The starting design was a 93-residue minibinder that lay against its target, an archaeal aminoglycoside phosphotransferase domain-containing protein, mainly through helices 1 and 4.

Target: MLNDNRETILEAQRIMARLRLQIRKVRPKLVLTHGDANLANFMKDKQDRLYLTDWGDAGLGPAERDLFHFSGNQLGTFLKHYTRIRKDVEVSTPTFAFYYYRWALQEISDYSTRTFYLNRTVAEKRHSWEELKRWVPVINHTIPCLRT

Starting binder: SMPSPQQHMLEKKMRRLLEEAAERSGASEEELEEAIEEASRIIRTAFAGRPDRAIEMLRRAIRAIGDRNRPIREVFDILLRILRVIKDVFYGQ

Predicted starting complex, target first:
């Protein structure tokens, strides 16, 4: 299973390295980023006040470090509103793609580690194995989309 | 089909919080798997375009747990706070 997709993972790593070099040449504007700004880290309390939690990865980076989490059907709408507010930030496809690939490879690495090295129970290992199997197709699908 | 990055990260977060809560409360593996499956059903319902139904399912789950397992109930309370954001972001109410 993992060996069947090793070449796809290696290709994704090569693309990510190329994108990193492109980002260095562009020298993007650095802003404060949360580093893990998916919606699971946003909460509303009973008074409808909005909170952003889990700042452990906060640091300076290109805006796309936080924006890639909004990949999918909502991306166009999100970017429309984002760029209206942050007119000083130009969102770039190579930077967005880099952080998406980085995230996908981090997920594969985490589940691979948990499958083979960290989890203590058969159930935990089985869950990690099932997640690993789900993630390899994501990389295959993403690679063609980013090349266009 | 593959879940969106947002759905995936929420499912991952809830599983880990439930695992921690079950450890603190001494819940059985069966109790933990039931809670994980309930959370997964609620999350999938929200991302399938039915956030109000998902919130209803979640409130029912919180009531059913009551005080019998406060650590697990607290995880479902966290999910409720998150789903209120997701409803606003994806469904514009």
């Amino acid at each position: 299973m993992l060996n069947d997709n090793r070449e796809t993972i290696l290709e994704a790593q090569r693309i990510m390295a190329r994108l990193r070099l492109q980002i260095r040449k562009v020298r993007p504007k650095l802003v404060l980023t949360h580093g893990d700004a998916n919606l699971a880290n946003f909460m509303k309390d009973k008074q409808d006040r909005l909170y952003l939690t889990d700042w452990g990865d906060a640091g300076l980076g290109p805006a796309e470090r936080d924006l890639f989490h909004f990949s999918g059907n909502q991306l166009g709408t999100f970017l429309k509103h984002y760029t209206r507010i942050r007119k000083d930030v130009e969102v770039s496809t190579p930077t967005f793609a880099f952080y998406y690939y980085r995230w996908a490879l981090q997920e594969i690495s985490d589940y691979s580690t948990r499958t083979f090295y960290l989890n203590r129970t058969v159930a935990e290992k089985r869950h990690s194995w099932e997640e690993l199997k789900r993630w390899v197709p994501v990389i295959n699908h993403t690679i063609p989309c980013l090349r266009t | 089909s593959m879940p969106s990055p947002q759905q995936h990260m929420l499912e991952k977060k809830m599983r880990r919080l439930l695992e921690e809560a079950a450890e603190r409360s001494g819940a059985s593996e069966e109790e933990l798997e039931e809670a994980i499956e309930e959370a997964s059903r609620i999350i999938r319902t929200a991302f399938a375009g039915r956030p109000d139904r998902a919130i209803e399912m979640l409130r029912r789950a919180i009531r059913a747990i009551g005080d019998r397992n406060r650590p697990i109930r607290e995880v479902f309370d966290i999910l409720l706070r998150i789903l209120r954001v997701i409803k606003d972001v994806f469904y514009g109410q």

Helix 1 ran from the target's L39 and H69 past W103 to the acidic E107 and D110, while helix 4 covered the target's stretch from L39 to D45. All structures and outcomes here were computed, not measured in experiments.

The first variant was Q6N, in helix 1, where the glutamine had packed against the target's N38, L39 and H69 and hydrogen-bonded to the backbone of the latter two. According to the structural model, Q6N increased binding, and it became the parent sequence. Asparagine kept those bonds and added a backbone-to-backbone one with H69. The shorter amide probably let the chains sit closer.

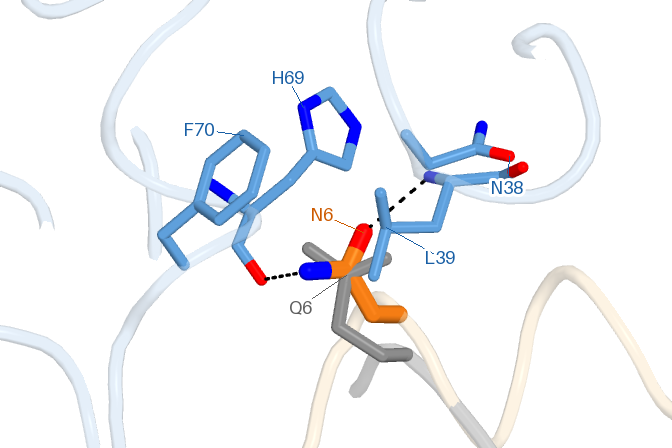
Q6N beside the target's N38, L39 and H69, with the old side chain in gray, the new in orange and target residues in blue. Each close-up shows one of several predicted models, with close polar atoms joined by dashes; the discussion ignores those that don't recur across predictions.

L10E replaced a helix 1 leucine that rested on the target's A40. The complex was predicted to be far weaker than the parent's. The variant could not be placed reliably, so its contacts are unknown, but pressing a carboxylate against a methyl group would plausibly carry a steep desolvation cost.

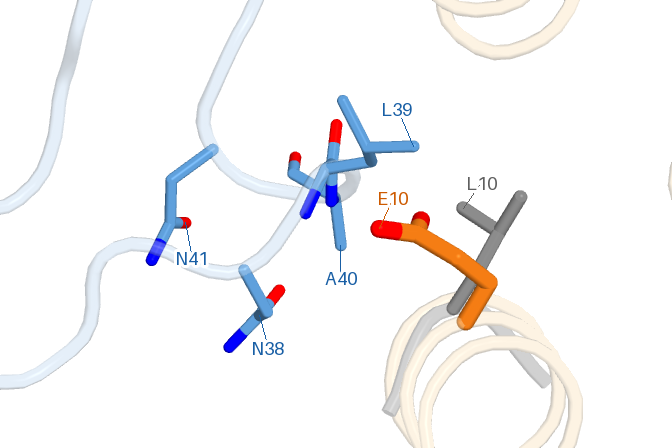
L10E, laid onto the earlier design's pose, near the target's L39, A40 and N41.

Next door, M9Q changed a methionine touching the target's N38 and W103. Its effect on predicted affinity was negligible, and the parent stayed. Glutamine reached N38 but not W103, suggesting that this contact with the tryptophan contributed little.

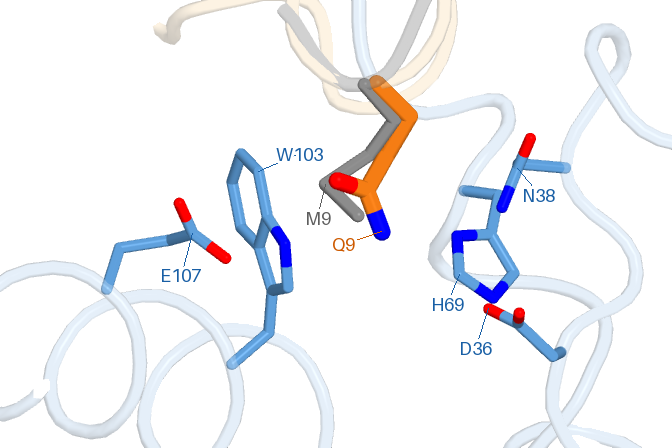
M9Q with the target's N38 and W103.

In helix 4, I82H altered an isoleucine packed against the target's A40 and M43. In the model this strengthened binding, and it was carried forward. Histidine preserved the packing and hydrogen-bonded to the target backbone at L39 and F42. It likely satisfied polar groups that a hydrocarbon could only cover, though contacts also shifted near the binder's N-terminus.

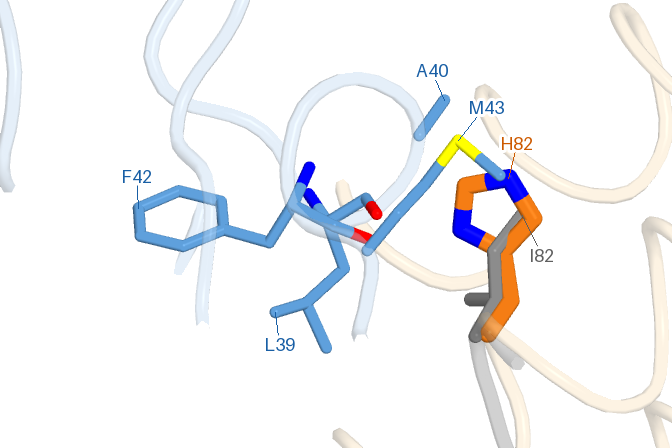
I82H against the target's L39, A40, F42 and M43.

K12V/I78M changed both helices. The binder's K12 had formed salt bridges with the target's E107 and D110 and leaned on Y111, while its I78 had no consistent contact. This variant was computed to bind less tightly than the parent. Valine only grazed Y111, and the methionine met the target's M43. The lost salt bridges are the natural suspect, but neither mutation was tested alone.

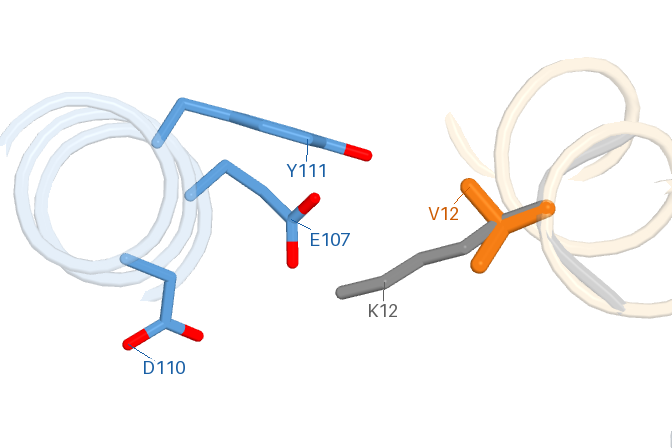
K12V with the target's E107, D110 and Y111.

P5D/F90Y involved a helix 1 proline nestled among the target's F68, H69, Y100 and W103, and a helix 4 phenylalanine on its L39, F70 and Q74. Together they lowered predicted affinity sharply. Aspartate hydrogen-bonded to S71 but left F68 and Y100, tyrosine retained only L39, and the binder's N6 lost its backbone-to-backbone bond. A charge may suit that aromatic pocket poorly, although the tyrosine could share the blame.

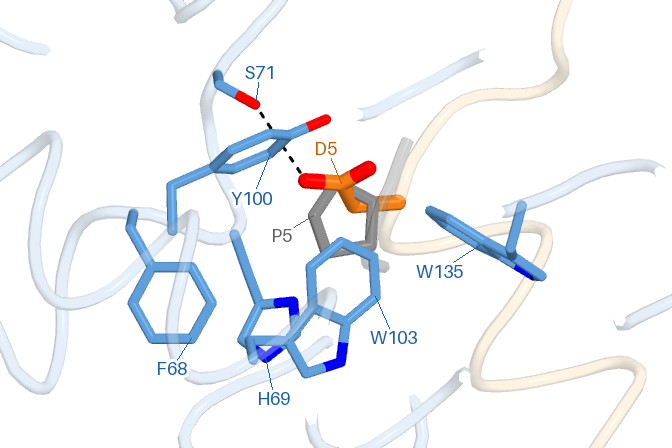
P5D among the target's F68, H69, S71, Y100 and W103.

H82V revisited the histidine bonded to the target backbone at L39 and F42. Modelled binding fell a long way. Valine merely brushed those residues and no longer packed on A40 or M43. Since isoleucine had also trailed histidine, the site seems to reward both reach and hydrogen bonding.

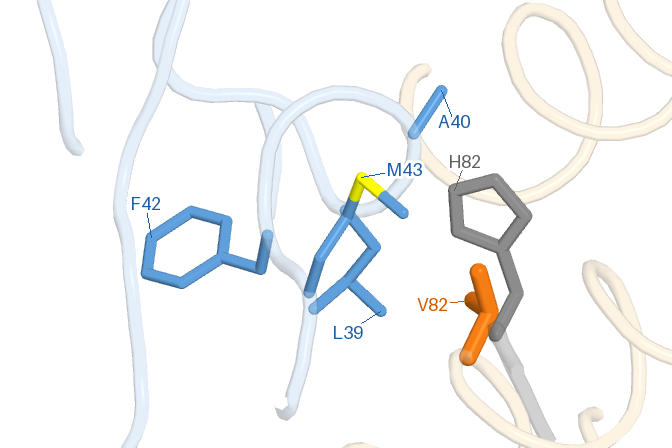
H82V facing the target's L39, A40, F42 and M43.

K12R exchanged the lysine paired with the target's E107 and D110 for another cation. The complex was expected to be about as tight as the parent's, and lysine was retained. Arginine made the same salt bridges but came near the target's R114, where repulsion may have cancelled any advantage.

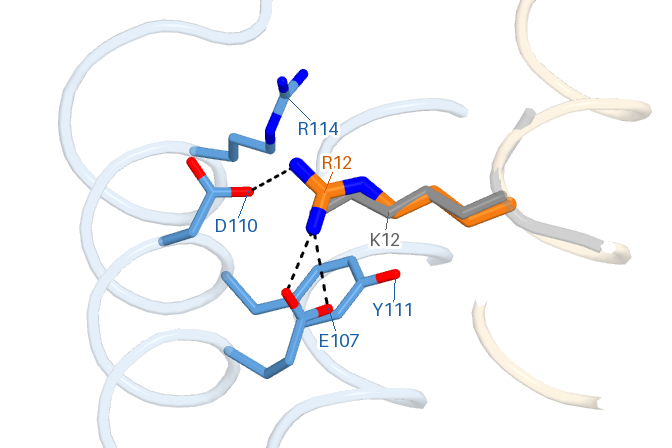
K12R with the target's E107, D110, Y111 and R114.

P5Y/H8R changed the proline in the aromatic pocket along with a helix 1 histidine that packed on the target's W103 and Y111 and hydrogen-bonded to E107 and W135. The result was a large drop in computed affinity. Tyrosine hydrogen-bonded to H69 but lost Y100. Arginine kept only packing on W135 and approached the target's positive R134. The binder's N6 again lost its backbone-to-backbone bond, so either replacement for proline may have displaced the helix, but neither was isolated.

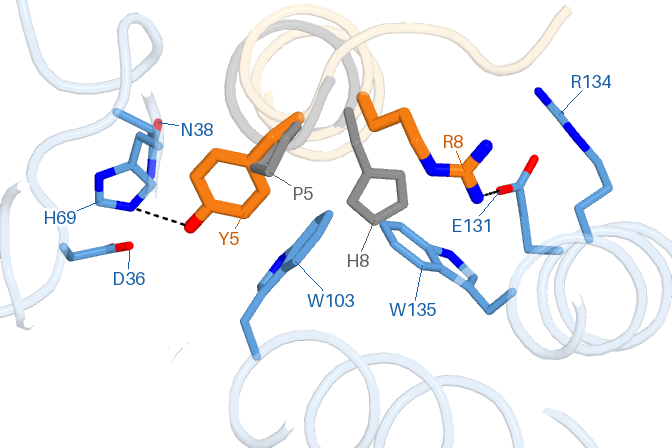
P5Y/H8R near the target's H69, W103, R134 and W135.

S4D/I86V changed two peripheral residues: a serine in the N-terminal loop that skimmed the target's S71, and a helix 4 isoleucine that skimmed its L39. The model indicated stronger binding, and both entered the parent sequence. Aspartate packed against the target's G72 and hydrogen-bonded to Q74, while valine remained marginal. The binder's P3 and F47 also gained backbone hydrogen bonds to the target's Y100 and N73, respectively. Aspartate often caps the start of a helix and is the more visible contributor, but the credit belongs to the pair.

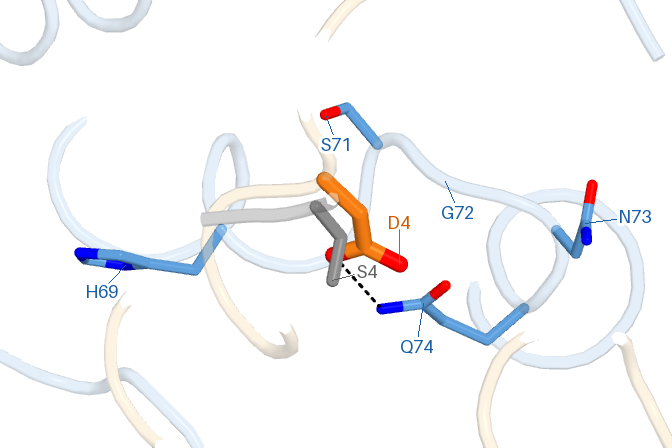
S4D beside the target's S71, G72 and Q74.

K12Y put an aromatic ring in place of the lysine bridging the target's E107 and D110. This complex was predicted to be much weaker than the parent's. Tyrosine packed against and hydrogen-bonded to the target's R114, but both salt bridges vanished. Alongside the valine and arginine variants, this points to positive charge as the key property here.

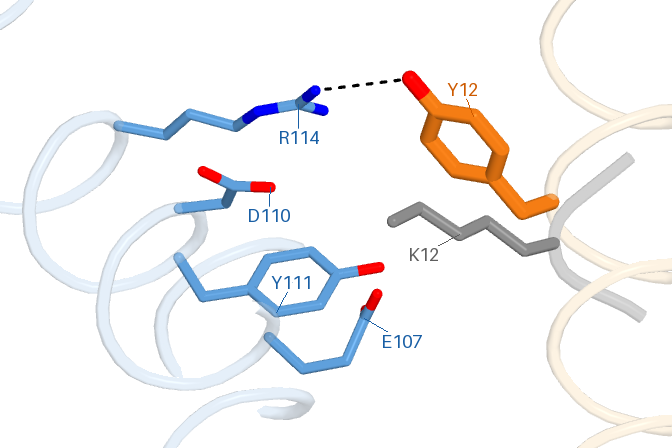
K12Y with the target's E107, D110 and R114.

M2Q changed an N-terminal loop methionine that by now lay on the target's T142 and I143. Predicted affinity went down. Glutamine settled against Y100 and H141 instead, and the binder's V89 lost its packing on the target's L39 and F70. An amide is presumably a poorer partner for I143.

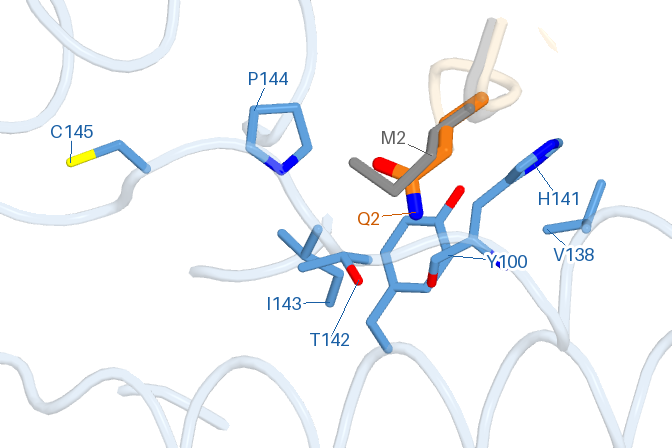
M2Q near the target's Y100, H141, T142 and I143.

M2L tried a branched hydrophobe in place of the same methionine on the target's T142 and I143. By the model, this also weakened binding. Leucine touched H141 and T142 but missed I143, and the binder's F47 lost its bond to the target's N73. Both replacements gave up I143, so methionine's length and flexibility may matter beyond its hydrophobicity.

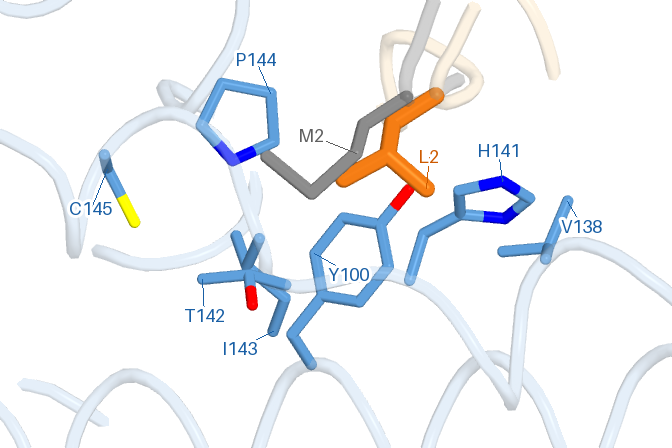
M2L near the target's H141, T142 and I143.

F90I replaced the helix 4 phenylalanine, which now rested on the target's N73 and Q74. The modelled complex was less tight than the parent's. Isoleucine packed on L39, F70 and Q74, while the binder's V89 lost the target's L39 and its F47 lost Q74. Neighbouring packing may have been disturbed, but with other contacts gained, the cause is unclear.

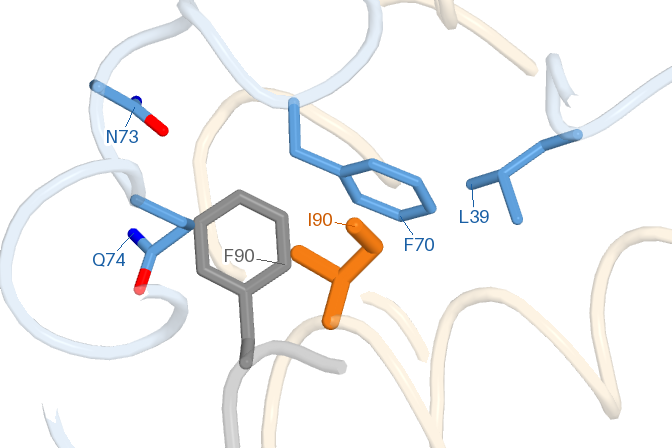
F90I among the target's L39, F70, N73 and Q74.

R15M changed a helix 1 arginine that packed against and hydrogen-bonded to the target's H127. Computed affinity was essentially unchanged, and arginine stayed. Methionine kept only the packing, so the hydrogen bond was probably worth little.

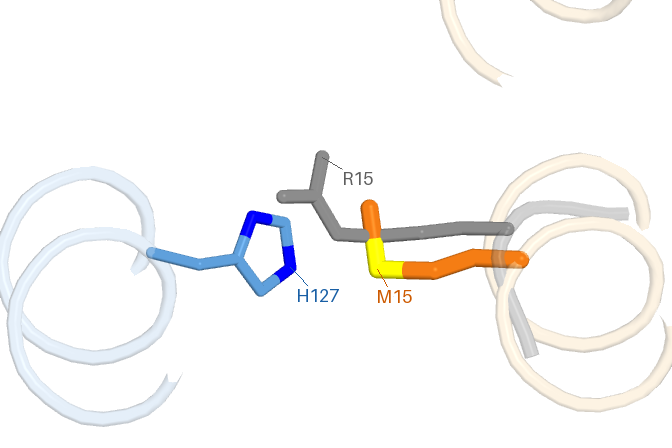
R15M next to the target's H127.

The best design overall was S4D/Q6N/I82H/I86V, with a confidently modelled interface and far stronger predicted binding than the start.

Final binder: SMPDPNQHMLEKKMRRLLEEAAERSGASEEELEEAIEEASRIIRTAFAGRPDRAIEMLRRAIRAIGDRNRPIREVFDILLRHLRVVKDVFYGQ

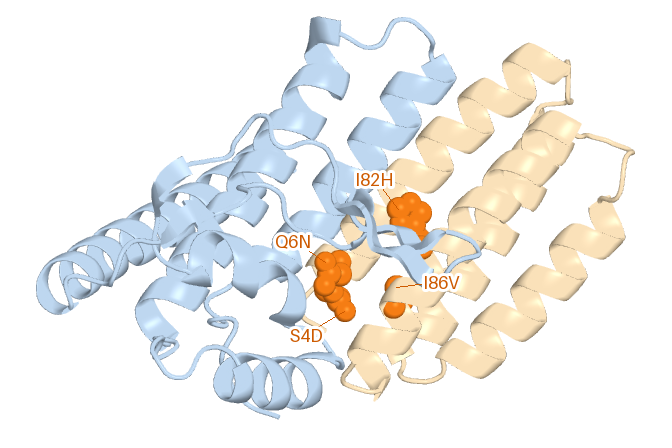
The final complex, with the target in pale blue, the binder in pale orange and side chains that differ from the start as orange spheres.

For this target, the predictions favor side chains that hydrogen-bond to its exposed backbone: asparagine at binder position 6 for the target's L39 and H69, and histidine at 82 for its L39 and F42. They also favor lysine or arginine at 12, opposite the target's E107 and D110. Around those anchors, the binder did best with leucine at 10, methionine at 2 and phenylalanine at 90. Proline at 5 and histidine at 8 are worth keeping against the target's aromatic residues, and aspartate at 4 with valine at 86 was favored, though all that evidence came from paired mutations. Binder positions 9 and 15 each tolerated a substitution. The changes the predictions most clearly warn against are an acid at 10, a small hydrophobe at 82 and loss of the positive charge at 12.